Fitting a minibinder to hydroxymethylglutaryl-CoA reductase

How can a small protein cover exposed hydrophobic side chains without stranding the polar groups between them? That is the problem at this site on hydroxymethylglutaryl-CoA reductase from the Terrabacteria group. Leucines, a phenylalanine and an isoleucine offer greasy surface, while loops of serine and glycine present backbone that needs hydrogen-bond partners once water is displaced.

The target sequence, possibly one domain of the enzyme, is: MPSFLLKRLYVKGSLRNNDDGFQLQLRNSLGSGYAREMLPLTLDGQEIPKENCSFVVEGKETRFTQVSPENPFTLALNRDTTLLVKGQTLSPGAHRIGIGFIVQGIGPLSFEVTDVLGDPV

The starting minibinder, 67 residues long, is: MRFRVSITARDEDELVERLRRAYRKMRRRAGANEERRRKVDAAAWGLIARVERNGGRLSAPLDFEID

Predicted complex (target, then binder):
């Protein structure tokens, strides 16, 4: 389900490799949302196992597999969220990253962004 | 409290700006009341979903209520 508004969550220029994978950032200015489930990230059309996906908010890392109705992913207003992938780094050039989650009371929402790989963290 | 939101935009950038402006207005009217704030935030995500369902075009008024 394509979404042009959700693409605005993505912080342009934030796609970067790190020591054991890659990362990107989201910043929410559209109201706090609560996802009861994270969907696997996709890289260039291919699903990344949830076990290799996590997010960091205010220095606390949470694996996608730990998200549940009782422990939701909160996309807090005016907070940076770093999405982390481990187990693979990206080649130079542009990549497509798919991001999706199931929002309480609304259902699944997803979007895709394309960005050029920046300098490593 | 009740909100009537009418959003008309020429392009996607203007639509996003108007949605953000409407959200800030709703949040200011909710004040410090946490329950009202949560309802405003939920309504904002509902508005996002309505815009997405309408293919990113929102030329008609939207009415909604936050109790």
């Amino acid at each position: 389900m394509p979404s042009f508004l959700l693409k605005r969550l993505y912080v342009k220029g934030s796609l970067r490799n790190n020591d054991d994978g890659f990362q990107l950032q989201l910043r929410n200015s559209l109201g706090s949302g609560y996802a009861r489930e994270m969907l696997p990230l996709t890289l260039d059309g291919q699903e990344i196992p949830k076990e290799n996906c996590s997010f960091v908010v205010e220095g606390k890392e949470t694996r996608f597999t730990q998200v549940s109705p009782e422990n939701p992913f909160t996309l807090a207003l005016n907070r940076d969220t770093t999405l982390l992938v481990k187990g693979q780094t990206l080649s130079p050039g542009a990549h497509r990253i798919g991001i999706g989650f199931i929002v309480q009371g609304i259902g699944p929402l997803s979007f895709e962004v394309t960005d050029v790989l920046g300098d490593p963290v | 409290m009740r909100f009537r939101v009418s959003i008309t935009a020429r392009d996607e950038d203007e639509l996003v700006e108007r949605l953000r402006r409407a959200y800030r207005k709703m949040r200011r009217r909710a004040g410090a009341n946490e329950e009202r704030r949560r309802k405003v935030d939920a309504a904002a995500w509902g508005l996002i979903a309505r815009v997405e369902r309408n293919g990113g075009r929102l030329s008609a008024p939207l009415d909604f209520e936050i109790d």

Nothing here is measured, and all structures and changes in binding are computed predictions.

The binder meets the site with two helices. On the first, Glu12, Leu15, Val16 and Leu19 cover the target's Phe4, Leu5 and Arg8, and Asp13 forms a salt bridge to that arginine. On the second, Trp45 lies against the target's Ser32 and Gly33. Each mutant is made from the working design, the best so far, and compared with it.

With R20Q+E52I+R53F, predicted affinity falls. The binder's Arg20 and Glu52 start out hydrogen-bonded to the target's Ser29 and Ser3 respectively, while Arg53 has no lasting partner. The mutant cannot be placed reliably, so its contacts are unknown, and the starting design stays.

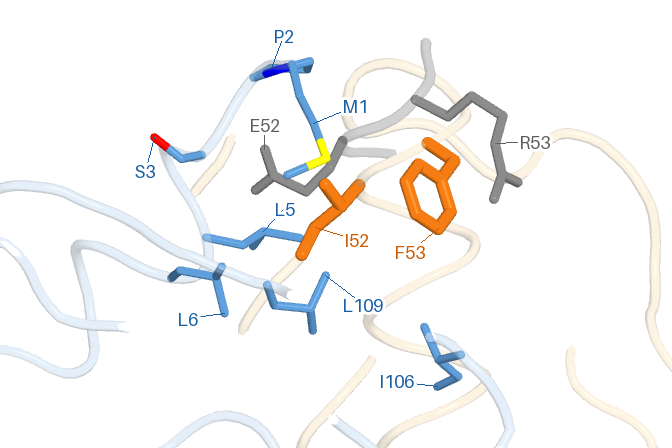
E52I and R53F near target Ser3, Leu6 and Leu109, with old side chains gray, new ones orange and target residues blue. In every panel, a dashed line is a polar contact in that particular model; only those that persist from model to model count as bonds in the text.

I48L lowers predicted affinity. Ile48, on the second helix, rests against target Leu5 and Leu30, and the leucine version has no dependable binding geometry. Because the two side chains are isomers, shape probably matters here beyond hydrophobicity.

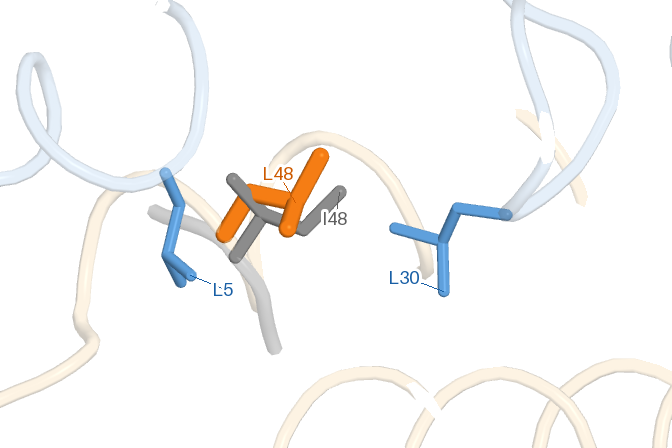
I48L beside target Leu5 and Leu30.

For R20N+D41F+V51I, predicted affinity drops. The original residues contact target Ser29, Ser32 and Leu5 respectively. A phenyl ring may suit the polar serine poorly, but the mutant's placement is too uncertain to tell.

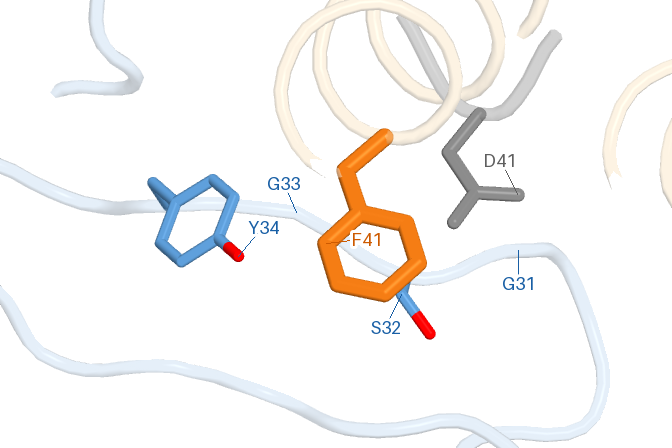
D41F beside target Gly31 through Tyr34.

R20N+W45S brings a fall in predicted affinity. The binder's Trp45 touches target Leu6, Leu75 and Leu109 and hydrogen-bonds to the backbone of Gly31 and Ser32. Serine is probably too small to do both jobs, though position 20 changes too and no trustworthy complex emerges.

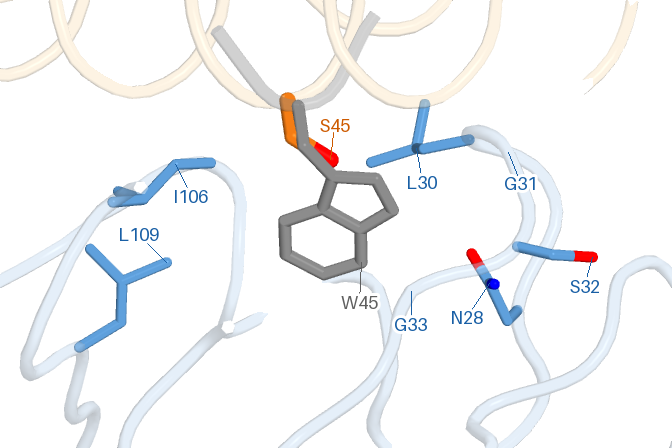
W45S, superimposed on the earlier design's pose, near target Gly31, Ser32 and Leu109.

With R21A+A44F, predicted affinity rises. Ala44 on the second helix has no regular contact, whereas Phe44 reaches target Leu30 and Gly31. The binder's Ile48 gives up that leucine, and its Tyr23 gains a hydrogen bond to the target's Ser32 backbone. Position 21 stays out of contact, so the ring is the likelier contributor, though it is not tested alone. Both mutations enter the working design.

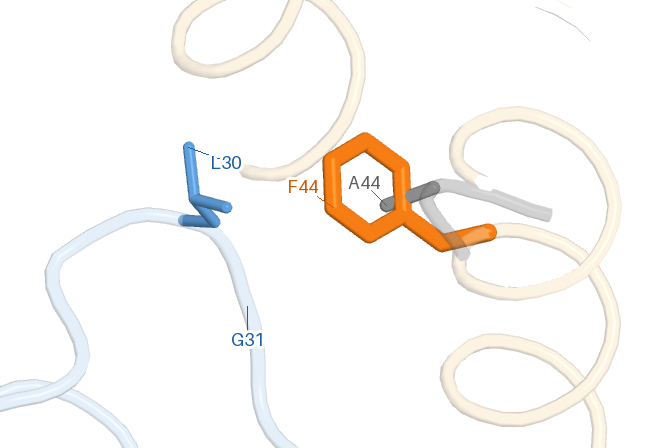
A44F beside target Leu30 and Gly31.

R20Q+E52I raises predicted affinity. Gln20 preserves the arginine's hydrogen bond to the target's Ser29 backbone. Ile52 retains only the glutamate's contact with target Leu6, and Trp45 stops leaning on target Ser32. Removing a charge from beside leucines may outweigh the lost contacts. The pair is kept, and its earlier failure alongside R53F suggests that context matters.

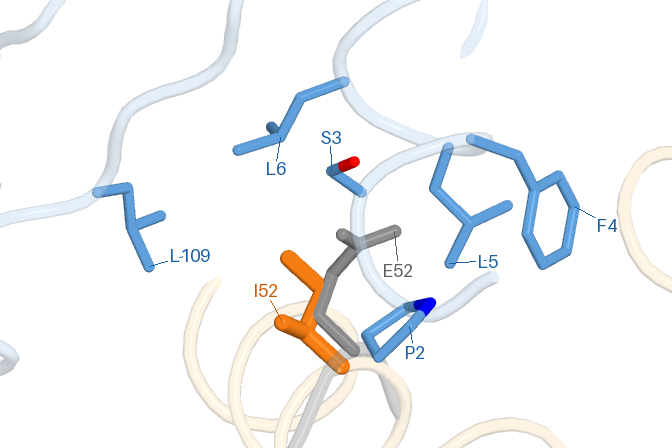
E52I near target Ser3, Leu5 and Leu6.

E12F+L15F+W45S sends predicted affinity sharply down. It replaces two first-helix contacts with target Phe4 as well as the tryptophan, and leaves the binder's position unresolved. Both mutants carrying Ser45 fare badly, which implicates the missing indole without isolating it.

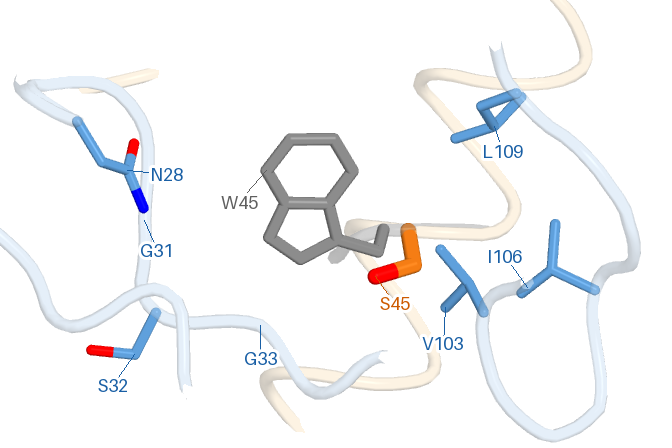
W45S, overlaid on the earlier design's pose, near target Gly31, Gly33 and Ile106.

A42I lifts predicted affinity. Alanine on the second helix only grazes target Ile106, while isoleucine settles against target Tyr34. This single mutation earns the credit, probably by burying more nonpolar surface, and it is carried forward.

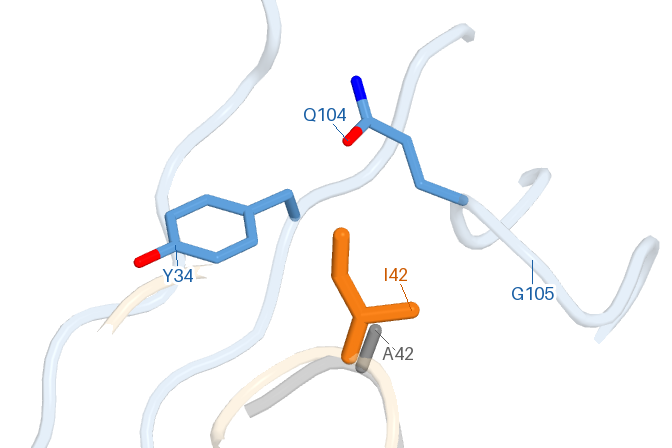
A42I near target Tyr34, Gln104 and Gly105.

With V16E+Y23Q+W45Y+G56D, predicted affinity falls steeply. Val16 lies along target Arg8, Gly56 brushes target Pro2, and both aromatic residues hydrogen-bond to the target's Ser32 backbone. Changing both rings may undo that grip, but there is no reliable mutant structure to show it.

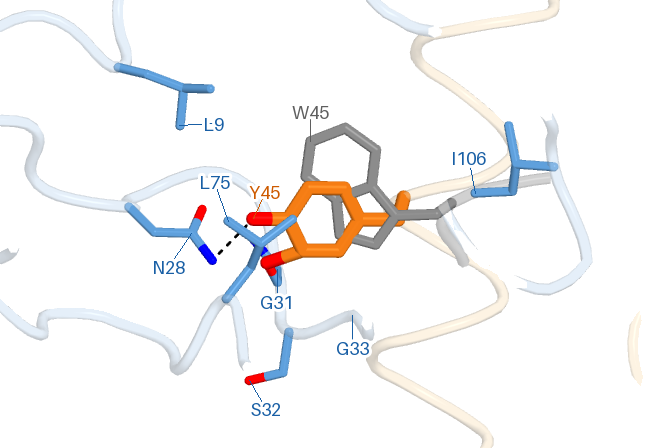
W45Y near target Gly31, Ser32 and Leu75.

R27E+R38M+G46L causes a large fall in predicted affinity. Met38 keeps the arginine's contact with target Tyr34 but loses its hydrogen bond to target Gln104, and Glu27 lacks the old faint touch on target Ser32. Leu46 presses against target Ile106 while the binder's Ile42 leaves the tyrosine. The added greasy contact apparently cannot repay these losses.

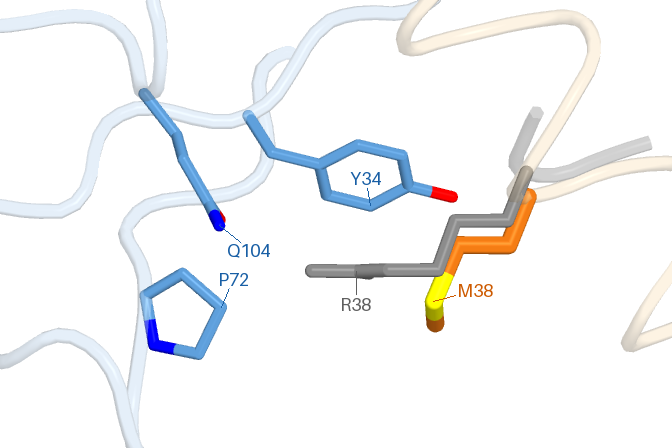
R38M near target Tyr34, Pro72 and Gln104.

For E12F+L19F+I52W, predicted affinity plunges. The replaced residues meet Phe4, Leu5 and Leu6 on the target helix. Three larger rings may overcrowd this surface, although the mutant has no credible placement to inspect.

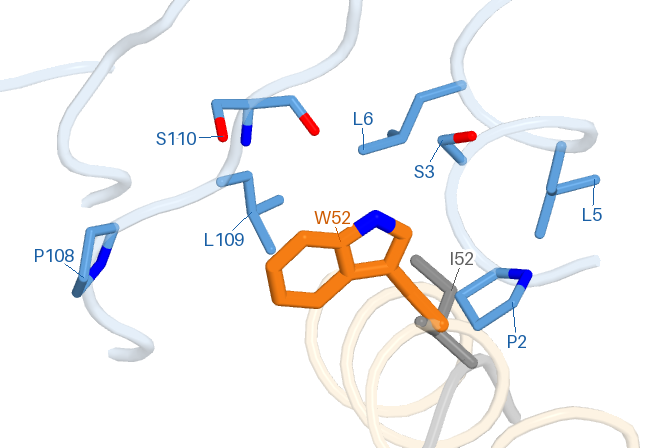
I52W near target Leu5, Leu6 and Leu109.

A22I+G46Q+G55E+P61A gives a rise in predicted affinity. Where Gly46 merely skims target Ile106, Gln46 hydrogen-bonds to the target's Gly105 backbone, and the binder's loop residue Leu58 now meets target Phe4. Glu55 hardly reaches target Met1, and positions 22 and 61 remain out of contact. The new bond is a plausible cause, as is a helix steadied by losing a glycine. All four mutations are retained.

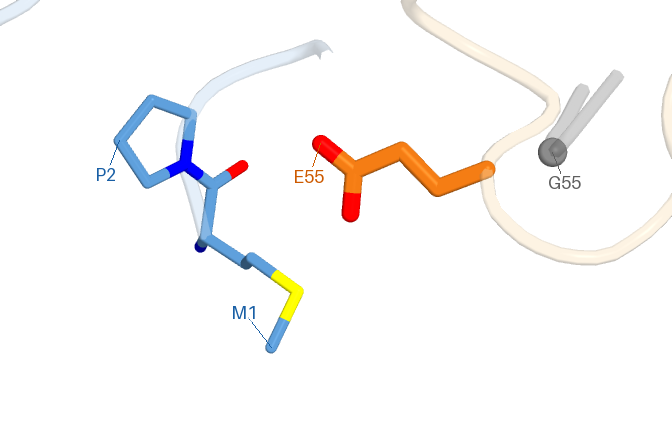
G55E beside target Met1 and Pro2.

With V16W+I42S+V51F+I52H, predicted affinity drops greatly. Trp16 adds contact with target Leu30 and Phe51 stays on target Leu5, but Ser42 and His52 lose the isoleucines' contacts. The binder's Gln20 and Tyr23 also lose their bonds to the target backbone. Extra bulk seems a poor exchange for these interactions.

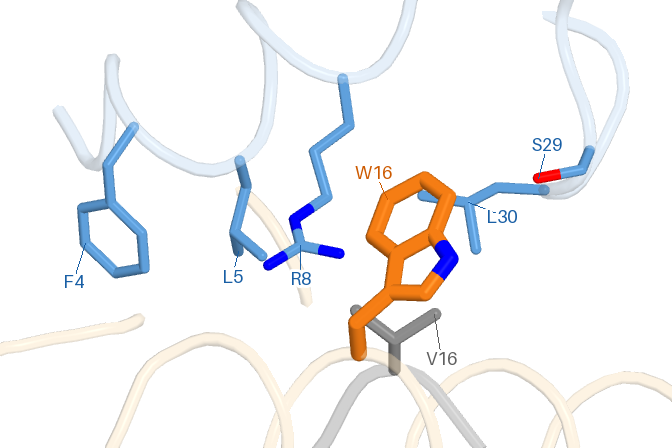
V16W near target Arg8 and Leu30.

E12Y+Q46L+V51M lowers predicted affinity substantially. Positions 12 and 51 keep their partners, but Leu46 has no amide to bond with target Gly105. The binder's Leu15 and Leu58 also leave target Phe4, and Ile42 leaves target Gln104, so the damage may be spread out.

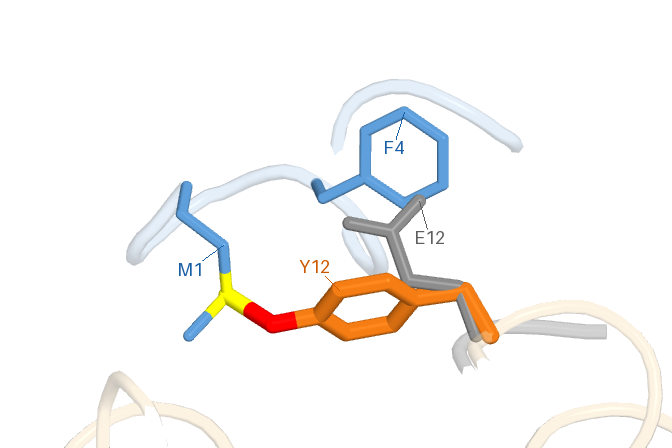
E12Y beside target Met1 and Phe4.

For V16A+Q20D, predicted affinity falls a long way. Ala16 scarcely reaches target Arg8, which valine covers, and Asp20 loses the bond to the target's Ser29 backbone. Both first-helix replacements appear too short, and a new contact between Trp45 and target Leu30 does not compensate.

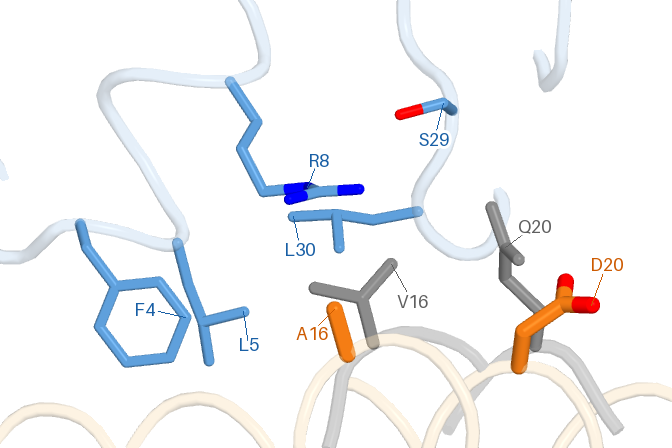
V16A and Q20D near target Arg8, Ser29 and Leu30.

Y23T+F44Y+Q46W+A49L cuts predicted affinity heavily. Tyr44 adds a hydrogen bond to the target's Leu30 backbone, Trp46 keeps the one to target Gly105, and both Trp46 and Leu49 touch target Ile106. Thr23, however, loses the bond to target Ser32 and most of the tyrosine's packing, while Trp45 parts from target Gly33. These losses may matter more than the gains.

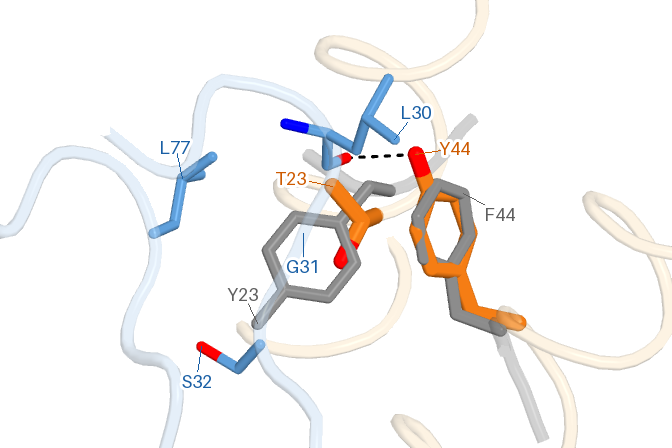
Y23T and F44Y near target Leu30, Gly31, Ser32 and Leu77.

With E12K+L19I+I48F, predicted affinity is much lower. Lys12 and Ile19 keep their partners, and Phe48 extends from target Leu5 to Leu6 and Leu30. Yet the binder's Trp45, Asp41 and Ile42 lose interactions with target Leu6, Tyr34 and Gln104 respectively. The larger ring may shift the second helix.

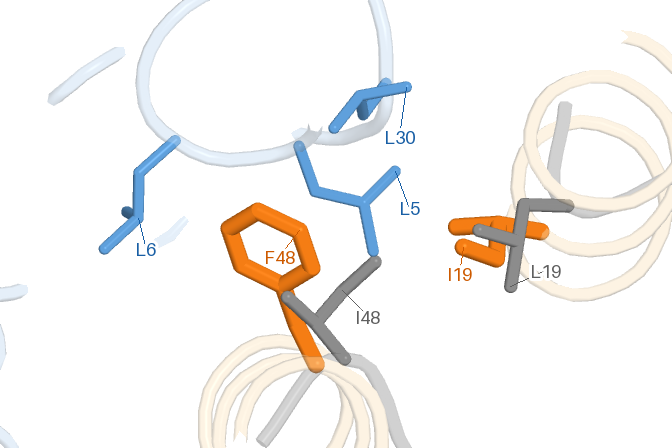
I48F and L19I near target Leu5, Leu6 and Leu30.

M1Q+R53F+A60G increases predicted affinity. Arg53 has no stable partner, whereas Phe53 lies against target Leu109, plausibly extending the second helix's hydrophobic face. Binder strand positions 1 and 60 stay out of contact, though indirect effects remain possible. All three mutations are kept.

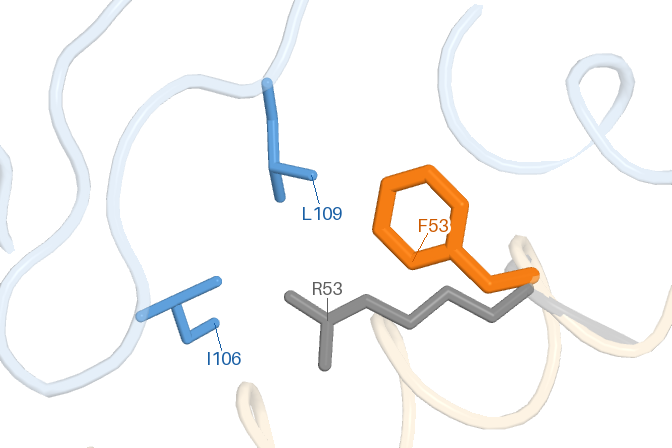
R53F beside target Ile106 and Leu109.

This working design is the best overall, with a confidently modelled interface and predicted affinity far above the start.

Its sequence is: QRFRVSITARDEDELVERLQAIYRKMRRRAGANEERRRKVDIAFWQLIARVIFNEGRLSGALDFEID

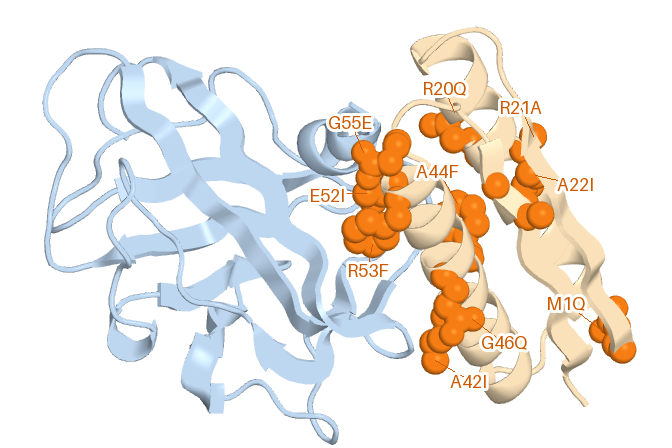
The final complex, with the target pale blue, the binder pale orange and side chains that differ from the start as orange spheres.

The predictions favor a binder that covers the target's Leu30 to Gly33 stretch with rings while hydrogen-bonding to its backbone. The binder's Tyr23 and Trp45 do both, and Phe44 adds cover. Glutamines at 20 and 46 reach the backbone of target Ser29 and Gly105, while the binder's Arg38 and Asp41 bond to target Gln104 and Tyr34, with Ile42 packed alongside.

Against the target helix, the favored residues are mostly medium-sized and aliphatic: the binder's Leu15, Val16, Leu19, Val51, Ile52 and Leu58, with isoleucine retained at 48. Phe53 covers target Leu109 nearby. The predictions discourage shrinking binder positions 16, 23 or 45, putting short side chains at 20, removing the polar ends at 38 and 46, and crowding the target helix with aromatics. Most of these cautions come from combined mutations, so they are less certain than the preferences for isoleucine over alanine at 42 and over leucine at 48.